A phenylalanine in a loop of the target, a copper chaperone from Jonquetella, reaches between the heavy and light chains of the antibody Fv that starts this run. Every structure and binding outcome here comes from prediction, and none has been measured.

Target: MGKRVYDVPDMHCEHCKKKIAAALKAAGAGFFGCKVSLEERTVTVSKDEIDVPKVLADTGYTATLRQA

Starting Fv: VH: QVQLKQSGAELMKPGASVKISCKATGYTFTDYFTEWVKQRPGHGLEWIGEIYPGSGYINYNEKFKGKATLTADTSSNTAYMQLSSLTSEDSAVYYCAREDDSDDDYFYDGGMRFWGQGTSVTVSS VL: DIQLTQSPASLSASVGETVTITCRASGNVFNWLAWYQQKQGKSPQLLVYNANNLADGVPSRFSGSGSGTQYSLKINSLQPEDFGNYYCQHYDHSPATFGGGTKLELK

In silico complex, binder last:
Amino acid sequence: MGKRVYDVPDMHCEHCKKKIAAALKAAGAGFFGCKVSLEERTVTVSKDEIDVPKVLADTGYTATLRQA
Amino acid sequence: QVQLKQSGAELMKPGASVKISCKATGYTFTDYFTEWVKQRPGHGLEWIGEIYPGSGYINYNEKFKGKATLTADTSSNTAYMQLSSLTSEDSAVYYCAREDDSDDDYFYDGGMRFWGQGTSVTVSS
Amino acid sequence: DIQLTQSPASLSASVGETVTITCRASGNVFNWLAWYQQKQGKSPQLLVYNANNLADGVPSRFSGSGSGTQYSLKINSLQPEDFGNYYCQHYDHSPATFGGGTKLELK
């Protein structure tokens, strides 16, 4: 599937953003398409092998897949 | 200033192993993936794999599993790639590179922004 | 794995001309595609990422476009420093792969 966008309403600040980004990188999200946007309060990934809801839940954040 | 400095050229015999280093300066080594690329004349560029020194996460191109081993030493900010059981097919220039994250709203790279100078490995026939 | 086919394999052009290099993917890469320039004896340099974003410091005469399986790099008003090799690369999923390259030569 193409790009998947997750809403992360609990991402309120730069510290939250950095914590989420670090968790996603540790799960392998670096080079292969992944974006964390504080302004949009979203996480975008290109591939299914990154389980964004699980990674963020383990880090203390809720991620909900945006419906098309 | 982001810099990646690689170890020097290697002349190797078939069957040997070689370890290439990639020293990072100018950024927090543990915060970024380090990518490895092979370039052979006539065969173009090939992605070997990547390592995230912050967690030790490694992802290999399946083609290079068993050939390449990626490691990182966070005390010296140096990534390494070891090539084993060398053959003439391993003769190439090898690059390390760092992902791009120049947009403050993004952490993912949009390609490989910063590159080492390359390390030539020549395996005698 | 995604195969990237670049066209043309080589191209001769004059300073001041506009050229377009294409990259066809064997499957959708969803704009996770970069373009690199490599001059002889040097490392590749990132020009474009995510199909259409210019990397920092890259002149505005470079532009990327495309979607799905078809992508292009356009160079307006070629300069002497633009001659060299150009590669596309996808990073949608592992493994990342590169196109075969396009050599751009001075006519």

Binder residues carry H: or L: and are numbered sequentially along each chain, while target residues have no prefix. That phenylalanine is F31, and both chains also touch its neighbour F32. The heavy chain covers the preceding helix around K25, and CDR-H3 runs beside the strand from C34 to S37. Each step mutates the template, the best design so far.

## Step 1: Aromatics in CDR-H1 and CDR-H3

H:F33Y/H:Y108I is predicted to boost binding. H:Y33 still lies against K25 and G30 and adds a hydrogen bond to the K25 backbone. H:I108 gives up the tyrosine's backbone bond with C34 but fits between helix and strand, against A21, L24, K25, C34 and V36. Either the new bond or the nonpolar packing could account for the gain, and both mutations enter the template.

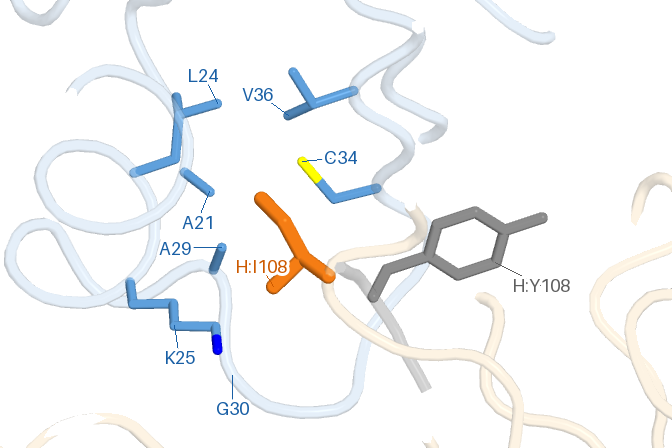
H:Y108I near A21, L24, K25, C34 and V36, with the old side chain gray, the new one orange and target residues blue. These views use one predicted model apiece and draw its polar contacts as dashes; the discussion ignores those that don't recur across predictions.

## Step 2: Around the phenylalanine loop

H:Y57F/H:D109S/L:S94E comes out far ahead in the prediction. In CDR-H3, H:S109 keeps the aspartate's hydrogen bond to the F32 backbone, touches G33, and bonds to the C34 backbone through both side chain and main chain. L:E94 stays against F32 and adds a salt bridge to K47, while H:F57 extends its contact from G28 to A27. This step alone cannot divide the credit, and all three are carried forward.

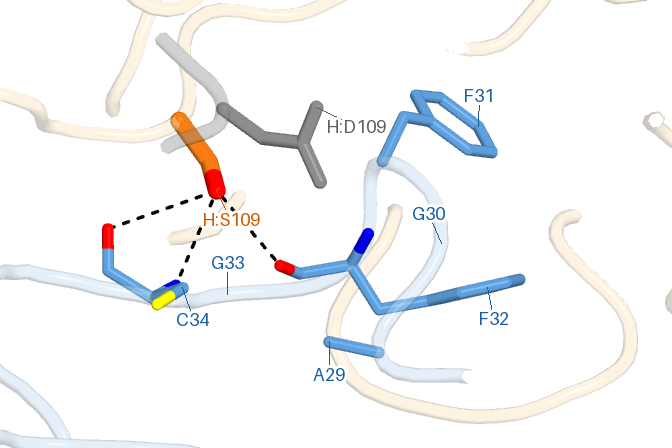
H:D109S beside the target stretch from A29 to C34.

## Step 3: Tyrosine at H:109

H:S109Y is expected to hurt badly. The tyrosine leans on G30 and F31 and loses the serine's bonds to F32 and C34, and the backbone pairing of H:F107 with V36 goes too. A ring is probably too large to sit so close to the target's main chain. The template keeps serine.

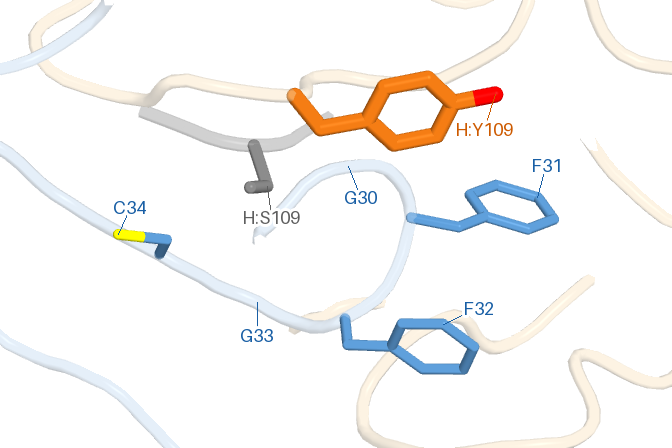
H:S109Y with target residues G30 through C34.

## Step 4: The CDR-L1 tryptophan

With L:W32F, predicted binding is weaker. Tryptophan spans M1, G33 and C34, whereas phenylalanine reaches only G33. A glycine leaves the backbone exposed, and the broader indole seems to cover that surface better, so it stays.

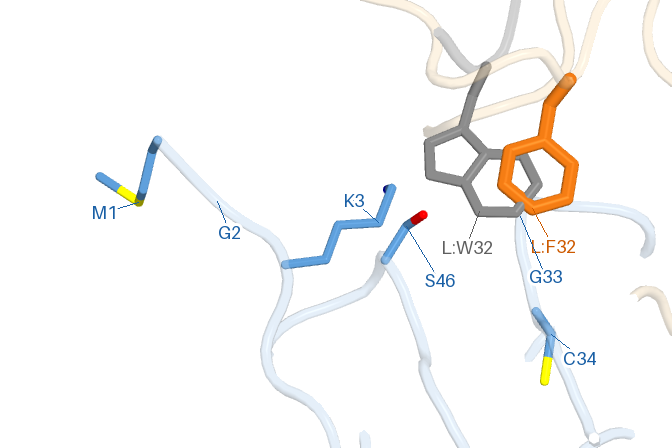
L:W32F near M1, G33 and C34.

## Step 5: An isomer at H:108

H:I108L leaves predicted binding about the same. In the current template the isoleucine only grazes C34 and K35. Leucine touches A21 and pairs with the C34 backbone, but H:S109 loses its contact with G33 and H:D105 its bond to K17. These shifts may cancel, and the template is unchanged.

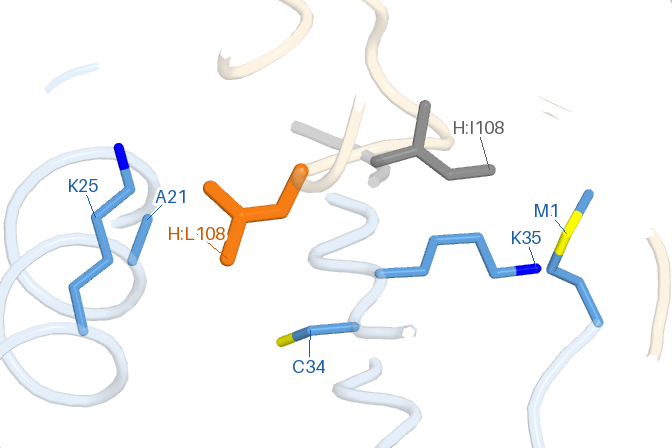
H:I108L near A21, C34 and K35.

## Step 6: CDR-H2 and CDR-L3 together

H:Y52L/H:S55A/L:Y91L is far less likely to bind, by the model. In the template, H:Y52 rests against K25 and A26, H:S55 touches A26, and L:Y91 meets F31 while pairing with the G33 backbone. The variant cannot be placed reliably, so its contacts are unknown. Removing aromatic rings from both sides of the site is a plausible cause, and none of the mutations is kept.

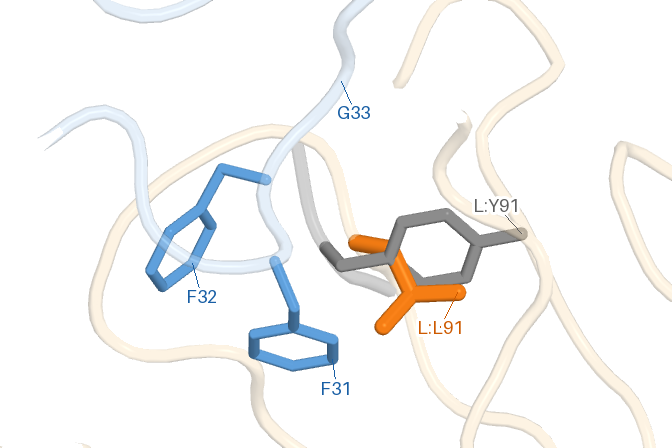
L:Y91L laid onto the template's pose, beside F31, F32 and G33.

## Step 7: Glutamate at H:52

H:Y52E is predicted to diminish binding sharply. Where the tyrosine lies against K25 and A26, glutamate hardly reaches either and forms no salt bridge with the lysine. H:Y33 also loses its packing against K25. This end of the helix appears to prefer a ring to an opposite charge, and tyrosine stays.

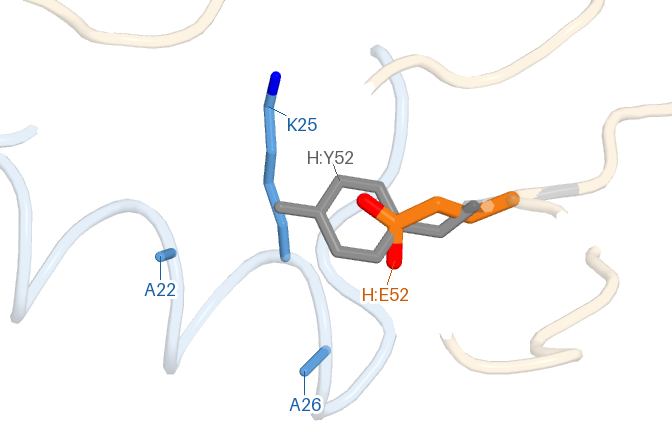
H:Y52E opposite A22, K25 and A26.

## Step 8: The CDR-L3 proline

L:P95V falls far behind in the prediction. Both residues merely brush F32, so the direct contacts do not explain it. Proline may hold CDR-L3 in a shape that supports the cleft between the chains, which would fit the loss of the framework contact between H:W47 and F31. The proline is retained.

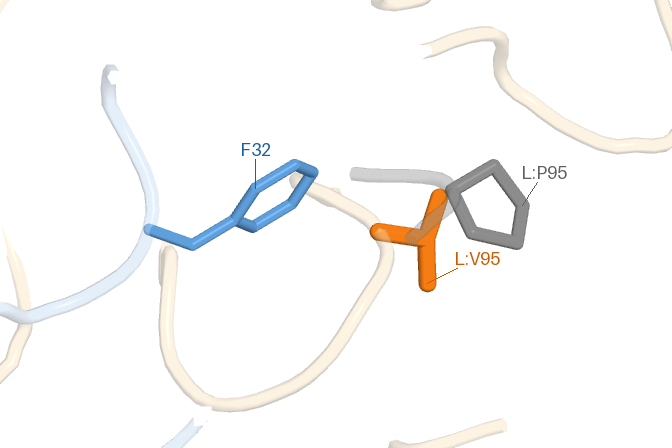
L:P95V next to F32.

## Step 9: Two acids and a tyrosine

H:E50H/H:D105R/H:Y106L comes out roughly level in the prediction. H:H50 touches F32 in place of the glutamate's bond to the F31 backbone. H:R105 loses the backbone bond to K17 and only skims the surface, while H:L106 adds K35 to the existing S37 contact. Other CDR-H3 residues pick up bonds to F31 and K17, which may compensate. The template stays as it is.

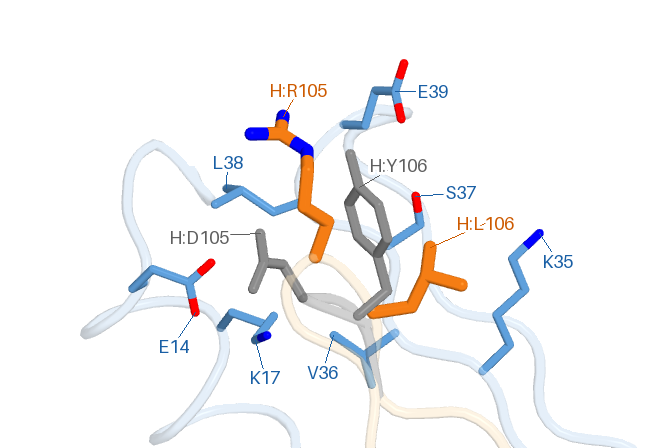
H:Y106L and H:D105R near K17, K35, S37 and E39.

## Step 10: Smaller side chains at H:52 and H:109

Predicted binding is much weaker with H:Y52D/H:S109G. Like the earlier glutamate, H:D52 scarcely meets K25 and A26. H:G109 has no hydroxyl and makes none of the serine's bonds to F32 and C34. An acid at H:52 is costly by itself in step 7, so the glycine's share is uncertain. Both are dropped.

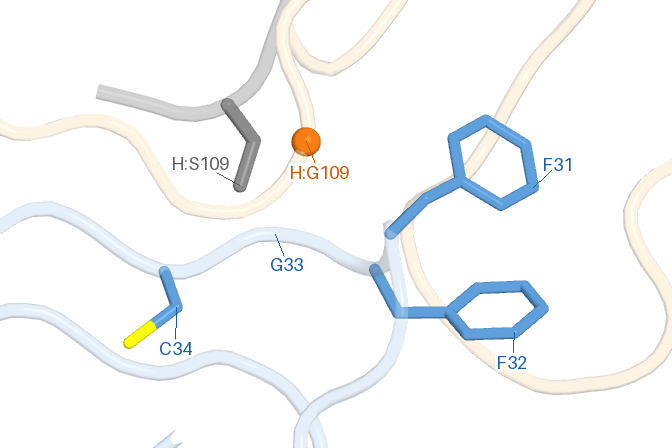
H:S109G alongside F31, F32, G33 and C34.

## Step 11: Proline and arginine

H:E50P/H:S109R is expected to hurt a great deal. H:P50 touches F31 but lacks the glutamate's hydrogen bond to its backbone. H:R109 bonds there instead, abandoning F32 and C34, and the salt bridge from H:D101 to K25 disappears. This again suggests that H:109 needs a short polar side chain, though the proline could also distort its own strand. Neither is adopted.

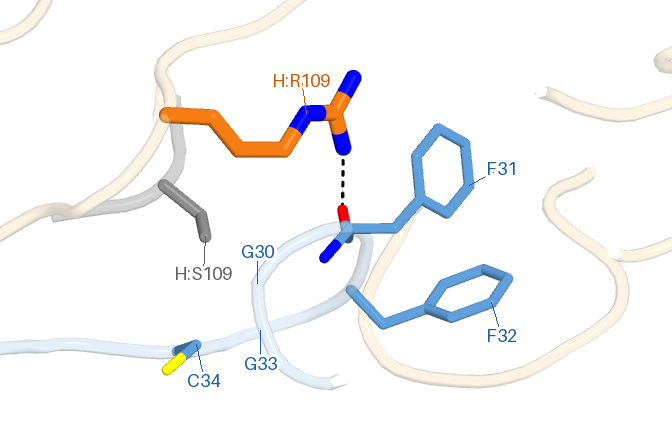
H:S109R by the target segment from G30 to C34.

## Step 12: Serine at L:94

The reversion L:E94S makes the design less likely to bind, by the model. Serine still touches F32, but the salt bridge to K47 is gone, as are some heavy-chain contacts around the helix. This isolates one mutation from step 2 and shows that the glutamate contributes in the prediction, probably through its charge. It remains in the template.

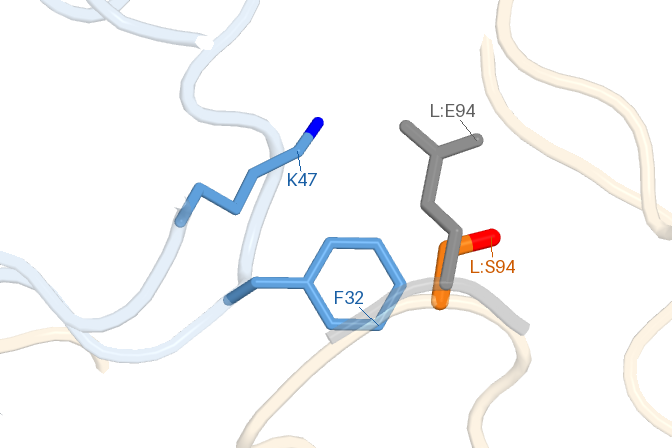
L:E94S with F32 and K47.

## Step 13: Asparagine at H:106

H:Y106N is expected to help. Tyrosine simply rests against S37, whereas asparagine hydrogen-bonds to it and touches K35 too. Leucine also reaches K35 in step 9, alongside other mutations and without a net gain, so the polar bond is the likelier reason. The mutation joins the template, even though H:D105 now sits near the similarly charged E39.

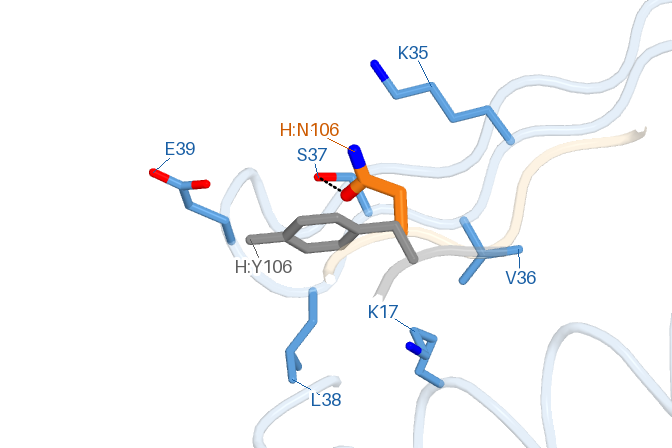
H:Y106N beside K35, V36, S37 and E39.

## Step 14: Arginines in CDR-H2 and CDR-H3

H:Y52R/H:D105S/H:F107R comes out behind in the prediction. H:R52 trades ring packing for bonds to the K25 and A29 backbones, and H:S105 removes the repulsion with E39 while bonding to K17 through its main chain. H:F107 bridges A21, K25, C34 and V36, but arginine leaves that patch and lies against the positive K35. Those losses probably outweigh the new bonds, and the template stands.

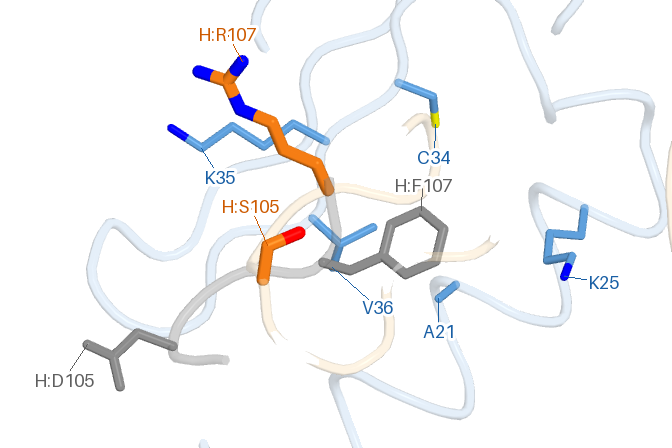
H:F107R and H:D105S with A21, K25, C34, K35 and V36.

## Step 15: Aromatics in CDR-H3 and CDR-L3

H:F107L/L:Y91R is predicted to diminish binding greatly. H:L107 touches only K35, losing the helix contacts and the backbone pairing with V36, although H:I108 moves onto part of the vacated patch. L:R91 keeps the tyrosine's contacts and adds a bond to the F31 backbone, but brings a charge next to the target's phenylalanines. Either mutation could be responsible, and neither is kept.

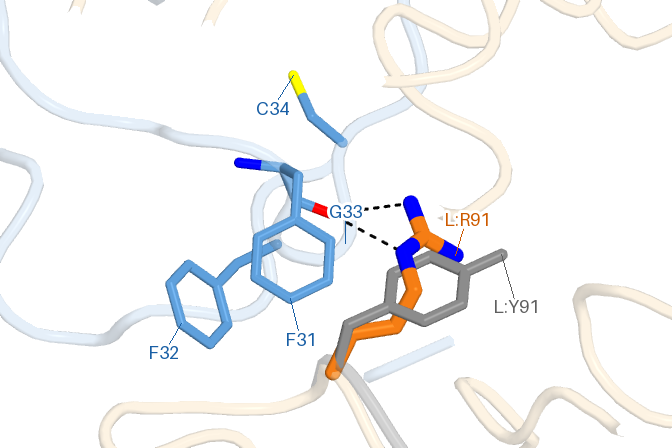
L:Y91R near F31, F32, G33 and C34.

## The resulting design

The best design is the template from step 13, carrying H:F33Y/H:Y57F/H:Y106N/H:Y108I/H:D109S/L:S94E. Its predicted binding is far stronger than that of the starting Fv, and its interface is modelled with confidence.

Final Fv: VH: QVQLKQSGAELMKPGASVKISCKATGYTFTDYYTEWVKQRPGHGLEWIGEIYPGSGFINYNEKFKGKATLTADTSSNTAYMQLSSLTSEDSAVYYCAREDDSDDDNFISGGMRFWGQGTSVTVSS VL: DIQLTQSPASLSASVGETVTITCRASGNVFNWLAWYQQKQGKSPQLLVYNANNLADGVPSRFSGSGSGTQYSLKINSLQPEDFGNYYCQHYDHEPATFGGGTKLELK

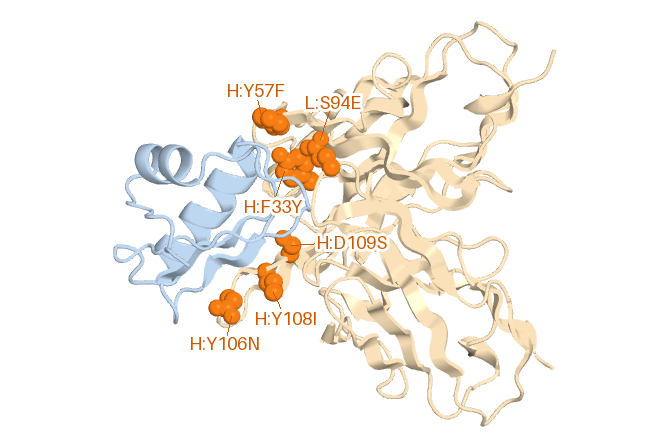
The whole final complex, with the target pale blue, the binder pale orange and the side chains that differ from the start as orange spheres.

## What this target wants

The predictions favor a largely aromatic cleft for F31 and F32, lined by H:W47, H:M112, L:Y91 and L:A96, with proline kept at L:95 and the broad ring of L:W32 over G33. On the helix, they favor rings around K25: H:Y33, H:Y52 and H:F107, the last reaching across to the strand. H:E99 and H:D101 pair with that lysine's charge. Among these rings, the evidence for H:Y33, H:F107 and L:Y91 comes from combined mutations, and H:W47 is untested.

Polar side chains fare best where they have a definite partner: serine at H:109 for the F32 and C34 backbones, asparagine at H:106 for S37, and glutamate at L:94 for K47. H:108 accepts either isoleucine or leucine. The predictions argue against bulk at H:109, acids at H:52, a smaller ring at L:32, and replacements at H:107 that leave the patch between helix and strand.